Client: The target is the plasmid stabilization system protein ParE from Pedobacter: MEIKWNKLAVKQLLDAIQYLEDNELFAYAEKIEKEILSKIKSLPKTSQIYQLDRLKKKNNGDFHAFEVDRYRISYRKMPKEIRILRIRHSSRRPFTR
The starting antibody Fv is: VH: EVQLVESGGGLVQPGGSLRLSCAASGFSILFQPMHWVRKAPGKGLEWVARIEAHDGDTRYADSVKGRFTISADTSKNTAYLQMNSLRAEDTAVYYCSRSKGRNYPYLAYWGQGTLVTVSS VL: DIQMTQSPSSLSASVGDRVTITCRASQDIGNLLAWYQEKPGKAPKLLIYSADKLHSGVPSRFSGSRSGTDFTLTISSLQPEDFATYYCQQYSSDPLTFGQGTKVEIK

Modelled complex:
Amino acid sequence: MEIKWNKLAVKQLLDAIQYLEDNELFAYAEKIEKEILSKIKSLPKTSQIYQLDRLKKKNNGDFHAFEVDRYRISYRKMPKEIRILRIRHSSRRPFTR
Amino acid sequence: EVQLVESGGGLVQPGGSLRLSCAASGFSILFQPMHWVRKAPGKGLEWVARIEAHDGDTRYADSVKGRFTISADTSKNTAYLQMNSLRAEDTAVYYCSRSKGRNYPYLAYWGQGTLVTVSS
Amino acid sequence: DIQMTQSPSSLSASVGDRVTITCRASQDIGNLLAWYQEKPGKAPKLLIYSADKLHSGVPSRFSGSRSGTDFTLTISSLQPEDFATYYCQQYSSDPLTFGQGTKVEIK
């Protein structure tokens, strides 16, 4: 099973790290990046444990999310692929669906 | 744990070519810029090249532009430096490196280096 | 390109000495300067970033400071493991550039 990233999710992770580093939170930025990437790497083995993304209006069981500290990671599980859709800080307004 | 392991160094004649590899572990090179830095005998450190794998952006020192190509294979988590048209002044230990932060390239993580000798 | 002029090129010192190394940037780089330690046969090691911030695991006898485009690395009490070559590096703009190095030798 292959893990793939939407361009939006890549940008959102990079923007989150840049924000933390611009505020001199280098240790926290490193910790958060490592923890997010570690949980994403484990998704092929543990993806059925995480809750359905209830913020996704049209969710036929493929769409899931988990949180790392204040960051919500949304992904879609498909037969041969897990796709990372977005990474958002929980203090921001939710995406409209 | 972040680890960087260089390989591919050796002895080559002027005008020759070598490809260096930097195998990364403990992070994804998709998200972290990868750098090459060299140290020639009797000289200081010189930055050589950078790649941002997520969009393919590359930058080079003027001393190597047109001769060296940095690349990345994210499926192998490995960066490469293709060195063509080698000159005696390219003789150096070559290090791959990663910054501590993505946008602030103070180089916190370094490999052990690989020696390239360009000699007749 | 931003030129980094480092001085002295070498110095001799004894264990316990206070050692000061300077680096001057050819243009304003703000605080975007790092210091590295290099020992023979080993990779460079980051000491200081953002001109004055100590990297994780670096002993507190190392410190950095900035005055305009002049930057200083200070070792308050030199230890046997501190005999090495030290480099400054600007990261304000590409290409990244290093000073020429300062070799700290035992007296």
């Amino acid at each position: 099973m292959e893990i793939k990233w939407n361009k939006l999710a890549v940008k959102q992770l990079l923007d989150a790290i840049q924000y933390l580093e611009d505020n001199e939170l280098f240790a926290y930025a490193e910790k958060i990046e490592k923890e997010i990437l570690s949980k994403i790497k484990s998704l092929p083995k543990t993806s059925q444990i995480y809750q359905l993304d209830r913020l996704k209006k049209k969710n036929n069981g493929d769409f899931h999310a988990f949180e790392v500290d204040r960051y919500r990671i949304s992904y879609r599980k498909m037969p041969k692929e897990i796709r990372i859709l977005r990474i958002r800080h929980s203090s921001r307004r939710p995406f409209t669906r | 744990e972040v680890q960087l392991v260089e390989s591919g160094g050796g002895l080559v004649q002027p005008g020759g070519s070598l490809r260096l590899s930097c195998a990364a572990s403990g992070f994804s090179i998709l998200f972290q810029p990868m750098h090459w830095v060299r140290k020639a005998p009797g000289k200081g450190l010189e930055w050589v090249a950078r790649i941002e794998a997520h969009d393919g952006d590359t930058r080079y020192a003027d001393s190597v532009k047109g001769r060296f190509t940095i690349s990345a294979d994210t499926s192998k988590n490995t960066a490469y430096l293709q060195m063509n048209s080698l000159r005696a002044e390219d003789t150096a230990v070559y290090y791959c490196s990663r910054s501590k932060g993505r946008n602030y390239p103070y180089l916190a993580y370094w490999g052990q280096g690989t020696l390239v000798t360009v000699s007749s | 390109d931003i030129q980094m002029t480092q001085s002295p090129s070498s110095l001799s010192a004894s264990v316990g000495d206070r050692v000061t190394i300077t680096c001057r940037a050819s243009q304003d780089i703000g605080n975007l300067l790092a210091w590295y330690q290099e020992k023979p046969g080993k990779a460079p090691k980051l000491l200081i970033y953002s001109a004055d911030k100590l990297h994780s695991g670096v002993p507190s006898r190392f410190s950095g400071s900035r005055s305009g485009t002049d930057f200083t690395l200070t070792i308050s009490s030199l230890q046997p493991e501190d005999f090495a070559t030290y480099y400054c590096q600007q990261y304000s703009s590409d290409p990244l550039t290093f000073g020429q190095g300062t070799k700290v030798e035992i007296k």

Consultant: Structures and binding effects here are computed predictions, not measurements.

Client: Numbering each chain sequentially, what does R to W at position 102 of VH do?

Consultant: The starting design has no reliable pose, so R102 has no assignable contacts. Predicted binding is weaker with tryptophan. The pose stays uncertain, leaving the cause unclear.

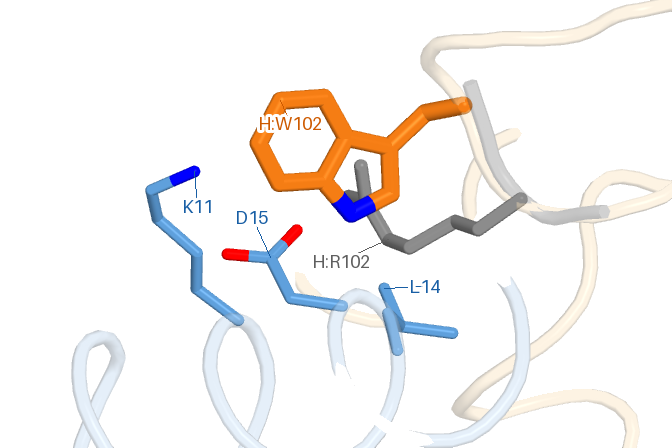
R to W at VH position 102 near target K11, L14 and D15, with the old binder overlaid on the new pose (old side chain gray, new orange, target residues blue). These views use one predicted model apiece and draw its polar contacts as dashes; the text goes by what most predictions agree on, which may be fewer bonds.

Client: And Y to N at position 109, also in VH CDR-H3?

Consultant: The tyrosine's partners are likewise unknown. Predicted affinity is about the same, and asparagine makes no consistent target contact. The starting design remains the current lead.

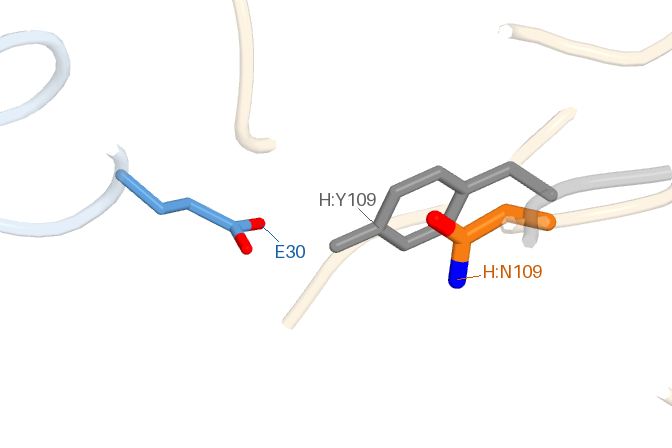
Y to N at VH position 109, with target E30.

Client: What about F to L at position 31 with H to M at position 54, both in VH?

Consultant: Neither original residue, in CDR-H1 and CDR-H2 respectively, can be placed against the target. This design is predicted to bind worse. It loses two rings, but without a dependable pose neither mutation can be singled out.

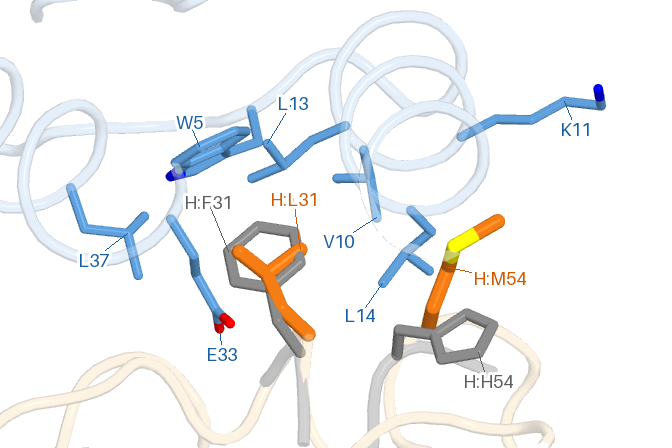
F to L at VH position 31 and H to M at position 54, with target W5, V10, L13 and L14.

Client: Suppose VH takes only F to H at position 31?

Consultant: Again the phenylalanine's contacts are unknown. Predicted affinity decreases, and the pose remains unresolved. Histidine is smaller and more polar, so this position may prefer a large hydrophobic ring.

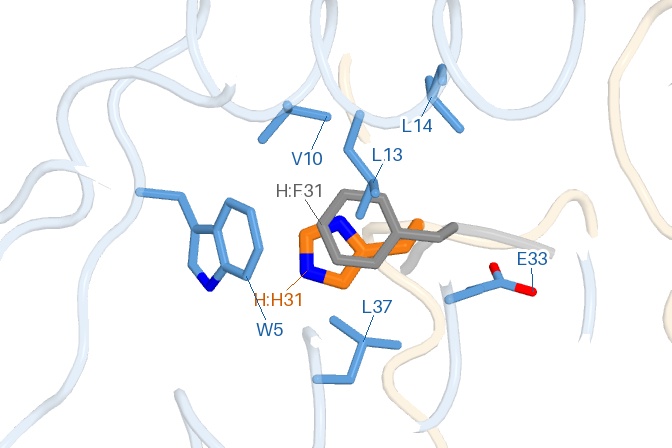
F to H at VH position 31, with target W5, V10, L13 and L14.

Client: How does Y to L at position 104 of VH fare?

Consultant: This CDR-H3 tyrosine has no established partner. The design is predicted to bind more weakly, still without a trustworthy pose. Losing the ring or its hydrogen-bonding group could matter.

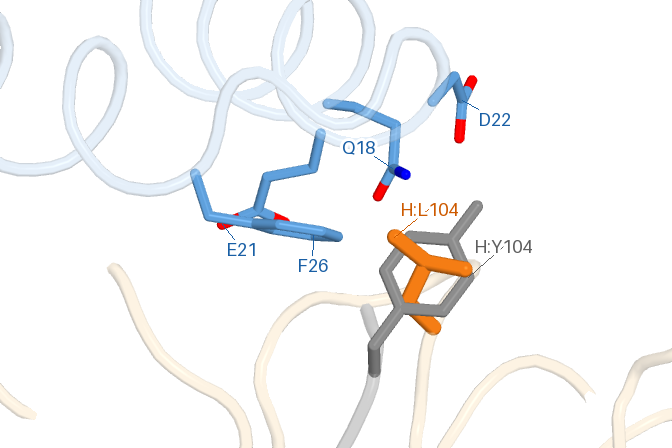
Y to L at VH position 104, with target Q18, E21, D22 and F26.

Client: And next door, N to G at position 103?

Consultant: What VH N103 touches is also uncertain. Predicted binding weakens. Glycine removes an amide and may loosen the loop, but there is no firm pose to support either explanation.

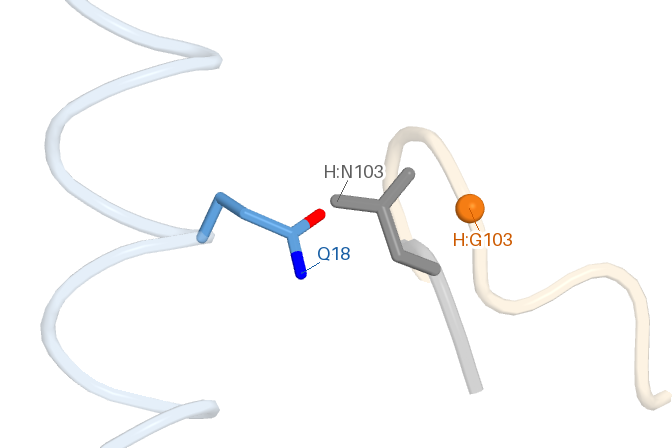
N to G at VH position 103, with target Q18.

Client: What about K to R at position 100 with Y to H at position 104 in VH?

Consultant: Neither original residue has defined contacts. Predicted affinity increases greatly, making this the current lead. A credible pose emerges: R100 packs against target F26 and forms a salt bridge with E30. H104 rests against target E21 and F26, hydrogen-bonding to D22 and the E21 backbone. Both side chains donate hydrogen bonds and offer flat faces, which plausibly suits this acidic, aromatic patch. The credit belongs to the pair.

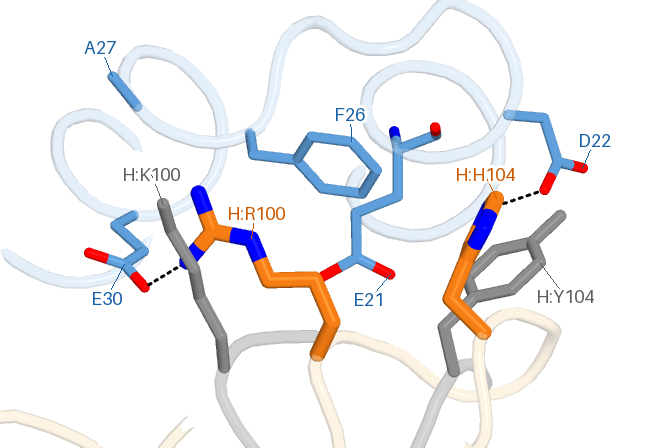
K to R at VH position 100 and Y to H at position 104, with target E21, D22, F26 and E30.

Client: On that lead, what of G to L at position 101 with Y to V at position 109 in VH?

Consultant: G101 only grazes target E21, while Y109 hydrogen-bonds to E30. The design is predicted to bind worse. L101 meets target I17 and Q18, V109 has no stable contact, and the pose shifts. VH H54 gains packing with target V10, and R100 a salt bridge with E21. However, VH S28, R98 and R100 lose their links to target E33, E30 and F26, respectively. That rearrangement may be the cost, from either mutation.

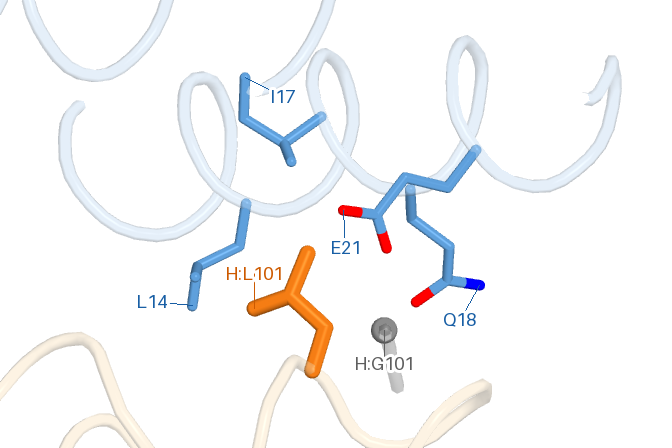
G to L at VH position 101, with target L14, I17, Q18 and E21.

Client: And G to E at position 101 alone?

Consultant: That replaces the same VH glycine beside target E21. Predicted affinity decreases. Glutamate packs against target E21 and F26, bringing like charges together. Hydrogen bonds from VH R102 and N103 switch partners, and S28 loses its bond to target E33. Repulsion probably contributes, though the leucine design hints that bulk itself may disturb this loop.

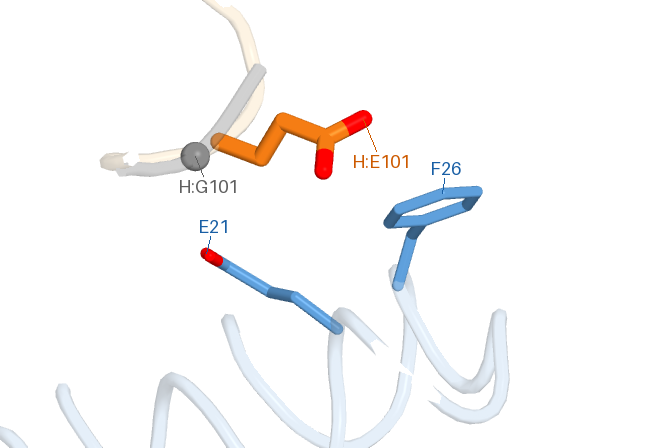
G to E at VH position 101, with target E21 and F26.

Client: What about Y to R at position 109 of VH with K to E at position 53 of VL?

Consultant: Y109 hydrogen-bonds to target E30, and K53, in CDR-L2, forms a salt bridge with target E24. Predicted binding is far weaker, and no reliable pose survives. Placing an acid opposite E24 is a plausible cause, but the arginine's share cannot be separated.

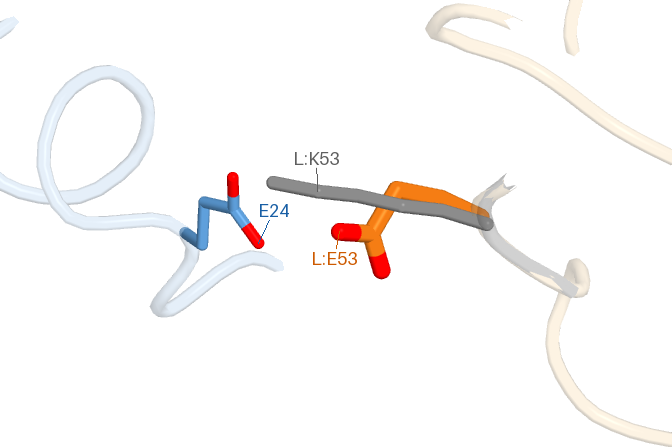
K to E at VL position 53, overlaid on the earlier design's pose, with target E24.

Client: And G to Y at position 26 with N to K at position 103, both in VH?

Consultant: G26, in CDR-H1, brushes target K34; N103 packs against Q18 and hydrogen-bonds to D22. The pair is predicted to bind more weakly. Y26 finds no lasting partner, and K103 only skims Q18. Some contacts appear elsewhere, but the D22 bond goes, as does the bond from VH S28 to target E33. Those losses may explain it, though either mutation could be responsible.

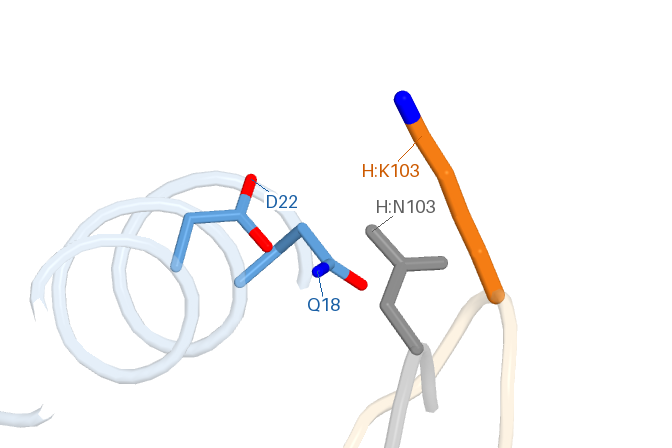
N to K at VH position 103, with target Q18 and D22.

Client: What does S to G at position 28 of VH do?

Consultant: This CDR-H1 serine hydrogen-bonds to target E33 through its backbone. Glycine is predicted to bind better and joins the current lead. The same bond persists, so contacts don't explain the gain; perhaps the backbone settles more easily.

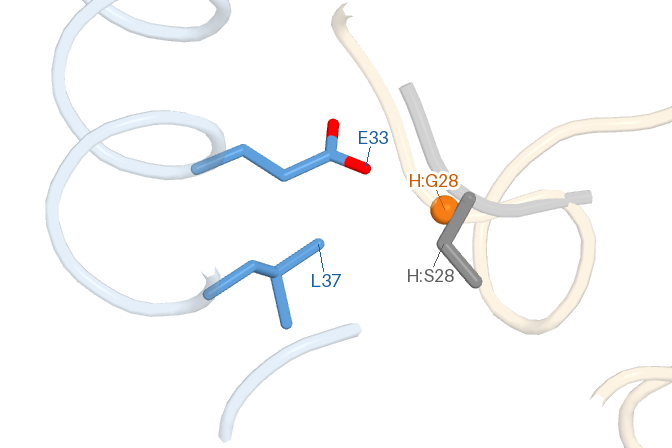
S to G at VH position 28, with target E33 and L37.

Client: In the same loop, Q to H at position 32?

Consultant: VH Q32 hydrogen-bonds to target E21 and E33. Predicted affinity increases, so this mutation carries forward too. Histidine gives up the E21 bond but both packs against and hydrogen-bonds to E33. The ring's closer fit may outweigh the lost bond.

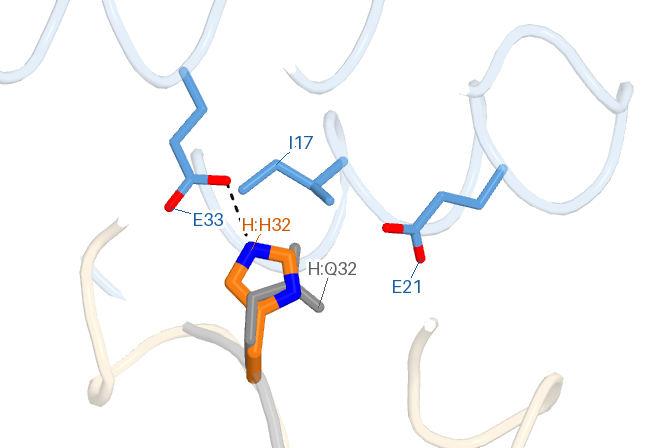
Q to H at VH position 32, with target I17, E21 and E33.

Client: How does Y to N at position 109 of VH behave in this lead?

Consultant: Here Y109 hydrogen-bonds to target E30. Predicted binding is essentially unchanged, so the lead stands. Asparagine loses that bond, while VH R100 and N103 gain packing with target E21 and D22. The bond seems dispensable, or is compensated.

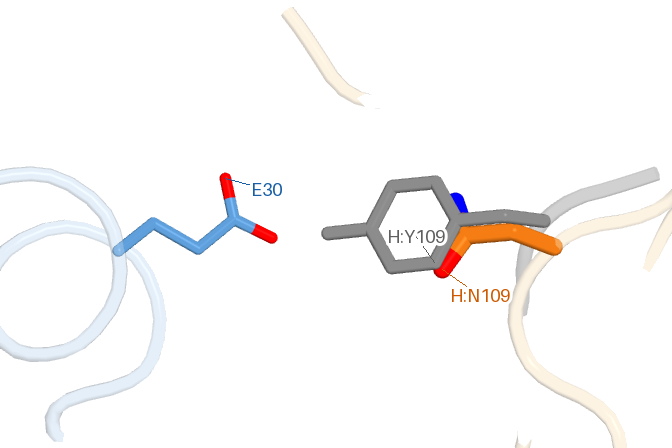
Y to N at VH position 109, with target E30.

Client: And N to R at position 103 together with Y to N at position 109?

Consultant: These VH residues hydrogen-bond to target D22 and E30, respectively. Predicted affinity holds roughly level, and neither mutation is kept. N109 has no regular contact, while R103 packs against target Q18 and forms a salt bridge with D22. VH R100 gains a salt bridge with target E21, but H104 loses its hold on F26 and the E21 backbone. Gains and losses may cancel.

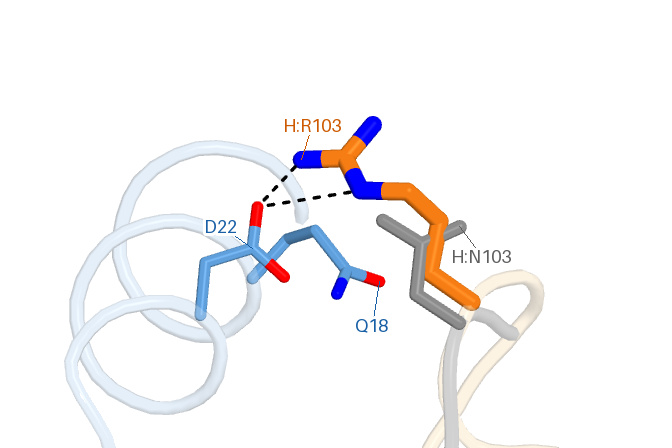
N to R at VH position 103, with target Q18 and D22.

Client: What about H to D at position 54 of VH with L to E at position 32 of VL?

Consultant: H54 packs against target L14; VL L32, in CDR-L1, has no persistent contact. Predicted binding is weaker. D54 still meets L14, and VL E32 stays unengaged. A carboxylate may be a poor neighbor for leucine, though this design alone cannot assign the loss.

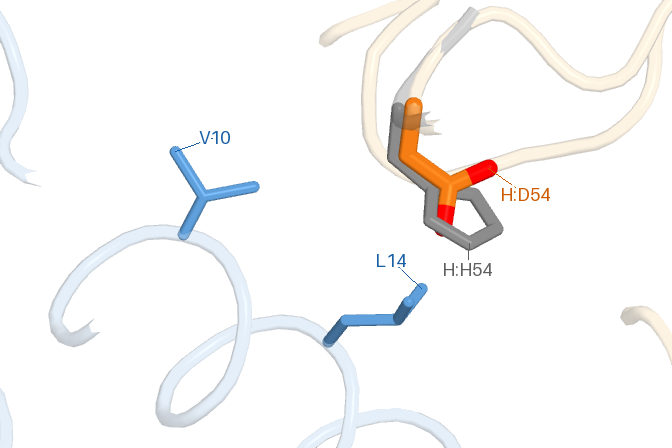
H to D at VH position 54, with target V10 and L14.

Client: And L to E at position 32 of VL by itself?

Consultant: That leucine lies clear of the target. Predicted affinity hardly changes, and the lead stays. Glutamate makes no steady contact either, which points to the VH aspartate as the likely cause of the paired loss.

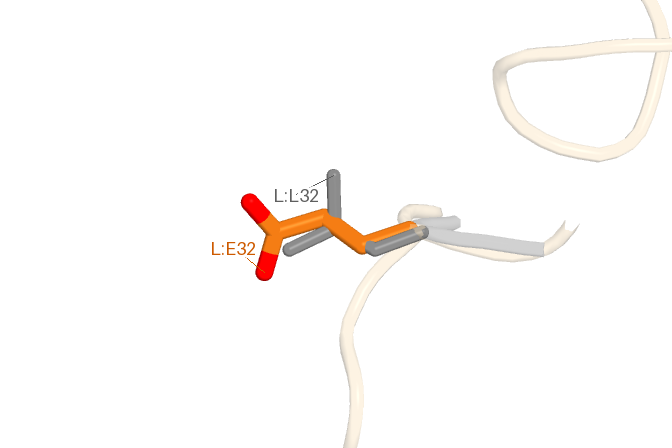
L to E at VL position 32, with no target residue close enough to draw.

Client: Which design is best overall?

Consultant: The current lead, predicted to bind far more tightly than the start. Its mutations are all in VH: S to G at position 28, Q to H at position 32, K to R at position 100 and Y to H at position 104.
Its sequence is: VH: EVQLVESGGGLVQPGGSLRLSCAASGFGILFHPMHWVRKAPGKGLEWVARIEAHDGDTRYADSVKGRFTISADTSKNTAYLQMNSLRAEDTAVYYCSRSRGRNHPYLAYWGQGTLVTVSS VL: DIQMTQSPSSLSASVGDRVTITCRASQDIGNLLAWYQEKPGKAPKLLIYSADKLHSGVPSRFSGSRSGTDFTLTISSLQPEDFATYYCQQYSSDPLTFGQGTKVEIK

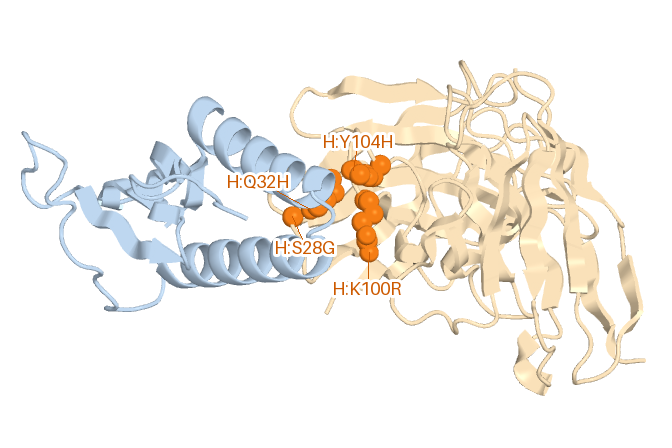
The final complex, with the target pale blue, the binder pale orange and the changed side chains as orange spheres.

Client: What does this target want from a binder?

Consultant: The predictions favor hydrophobic packing on one patch and hydrogen-bond donors on the acidic surface beside it. VH F31 covers target W5, V10, L13, L14 and I17, flanked by VH L30 on V10 and H54 on L14. Glycine at VH position 28 and histidine at 32 engage target E33.

In CDR-H3, the favored pair is R100 and H104, both against target F26, with the histidine also bonding to E21 and D22. VH N103 bonds to D22 as well, and VL K53 pairs with target E24. VH position 109 tolerates asparagine, and VL position 32 glutamate.

The predictions argue against replacing VH F31 with a polar ring, enlarging VH G101, or putting acids at VH position 54 and, less certainly, VL position 53. Added contacts appear to offer little when they displace those already holding the interface.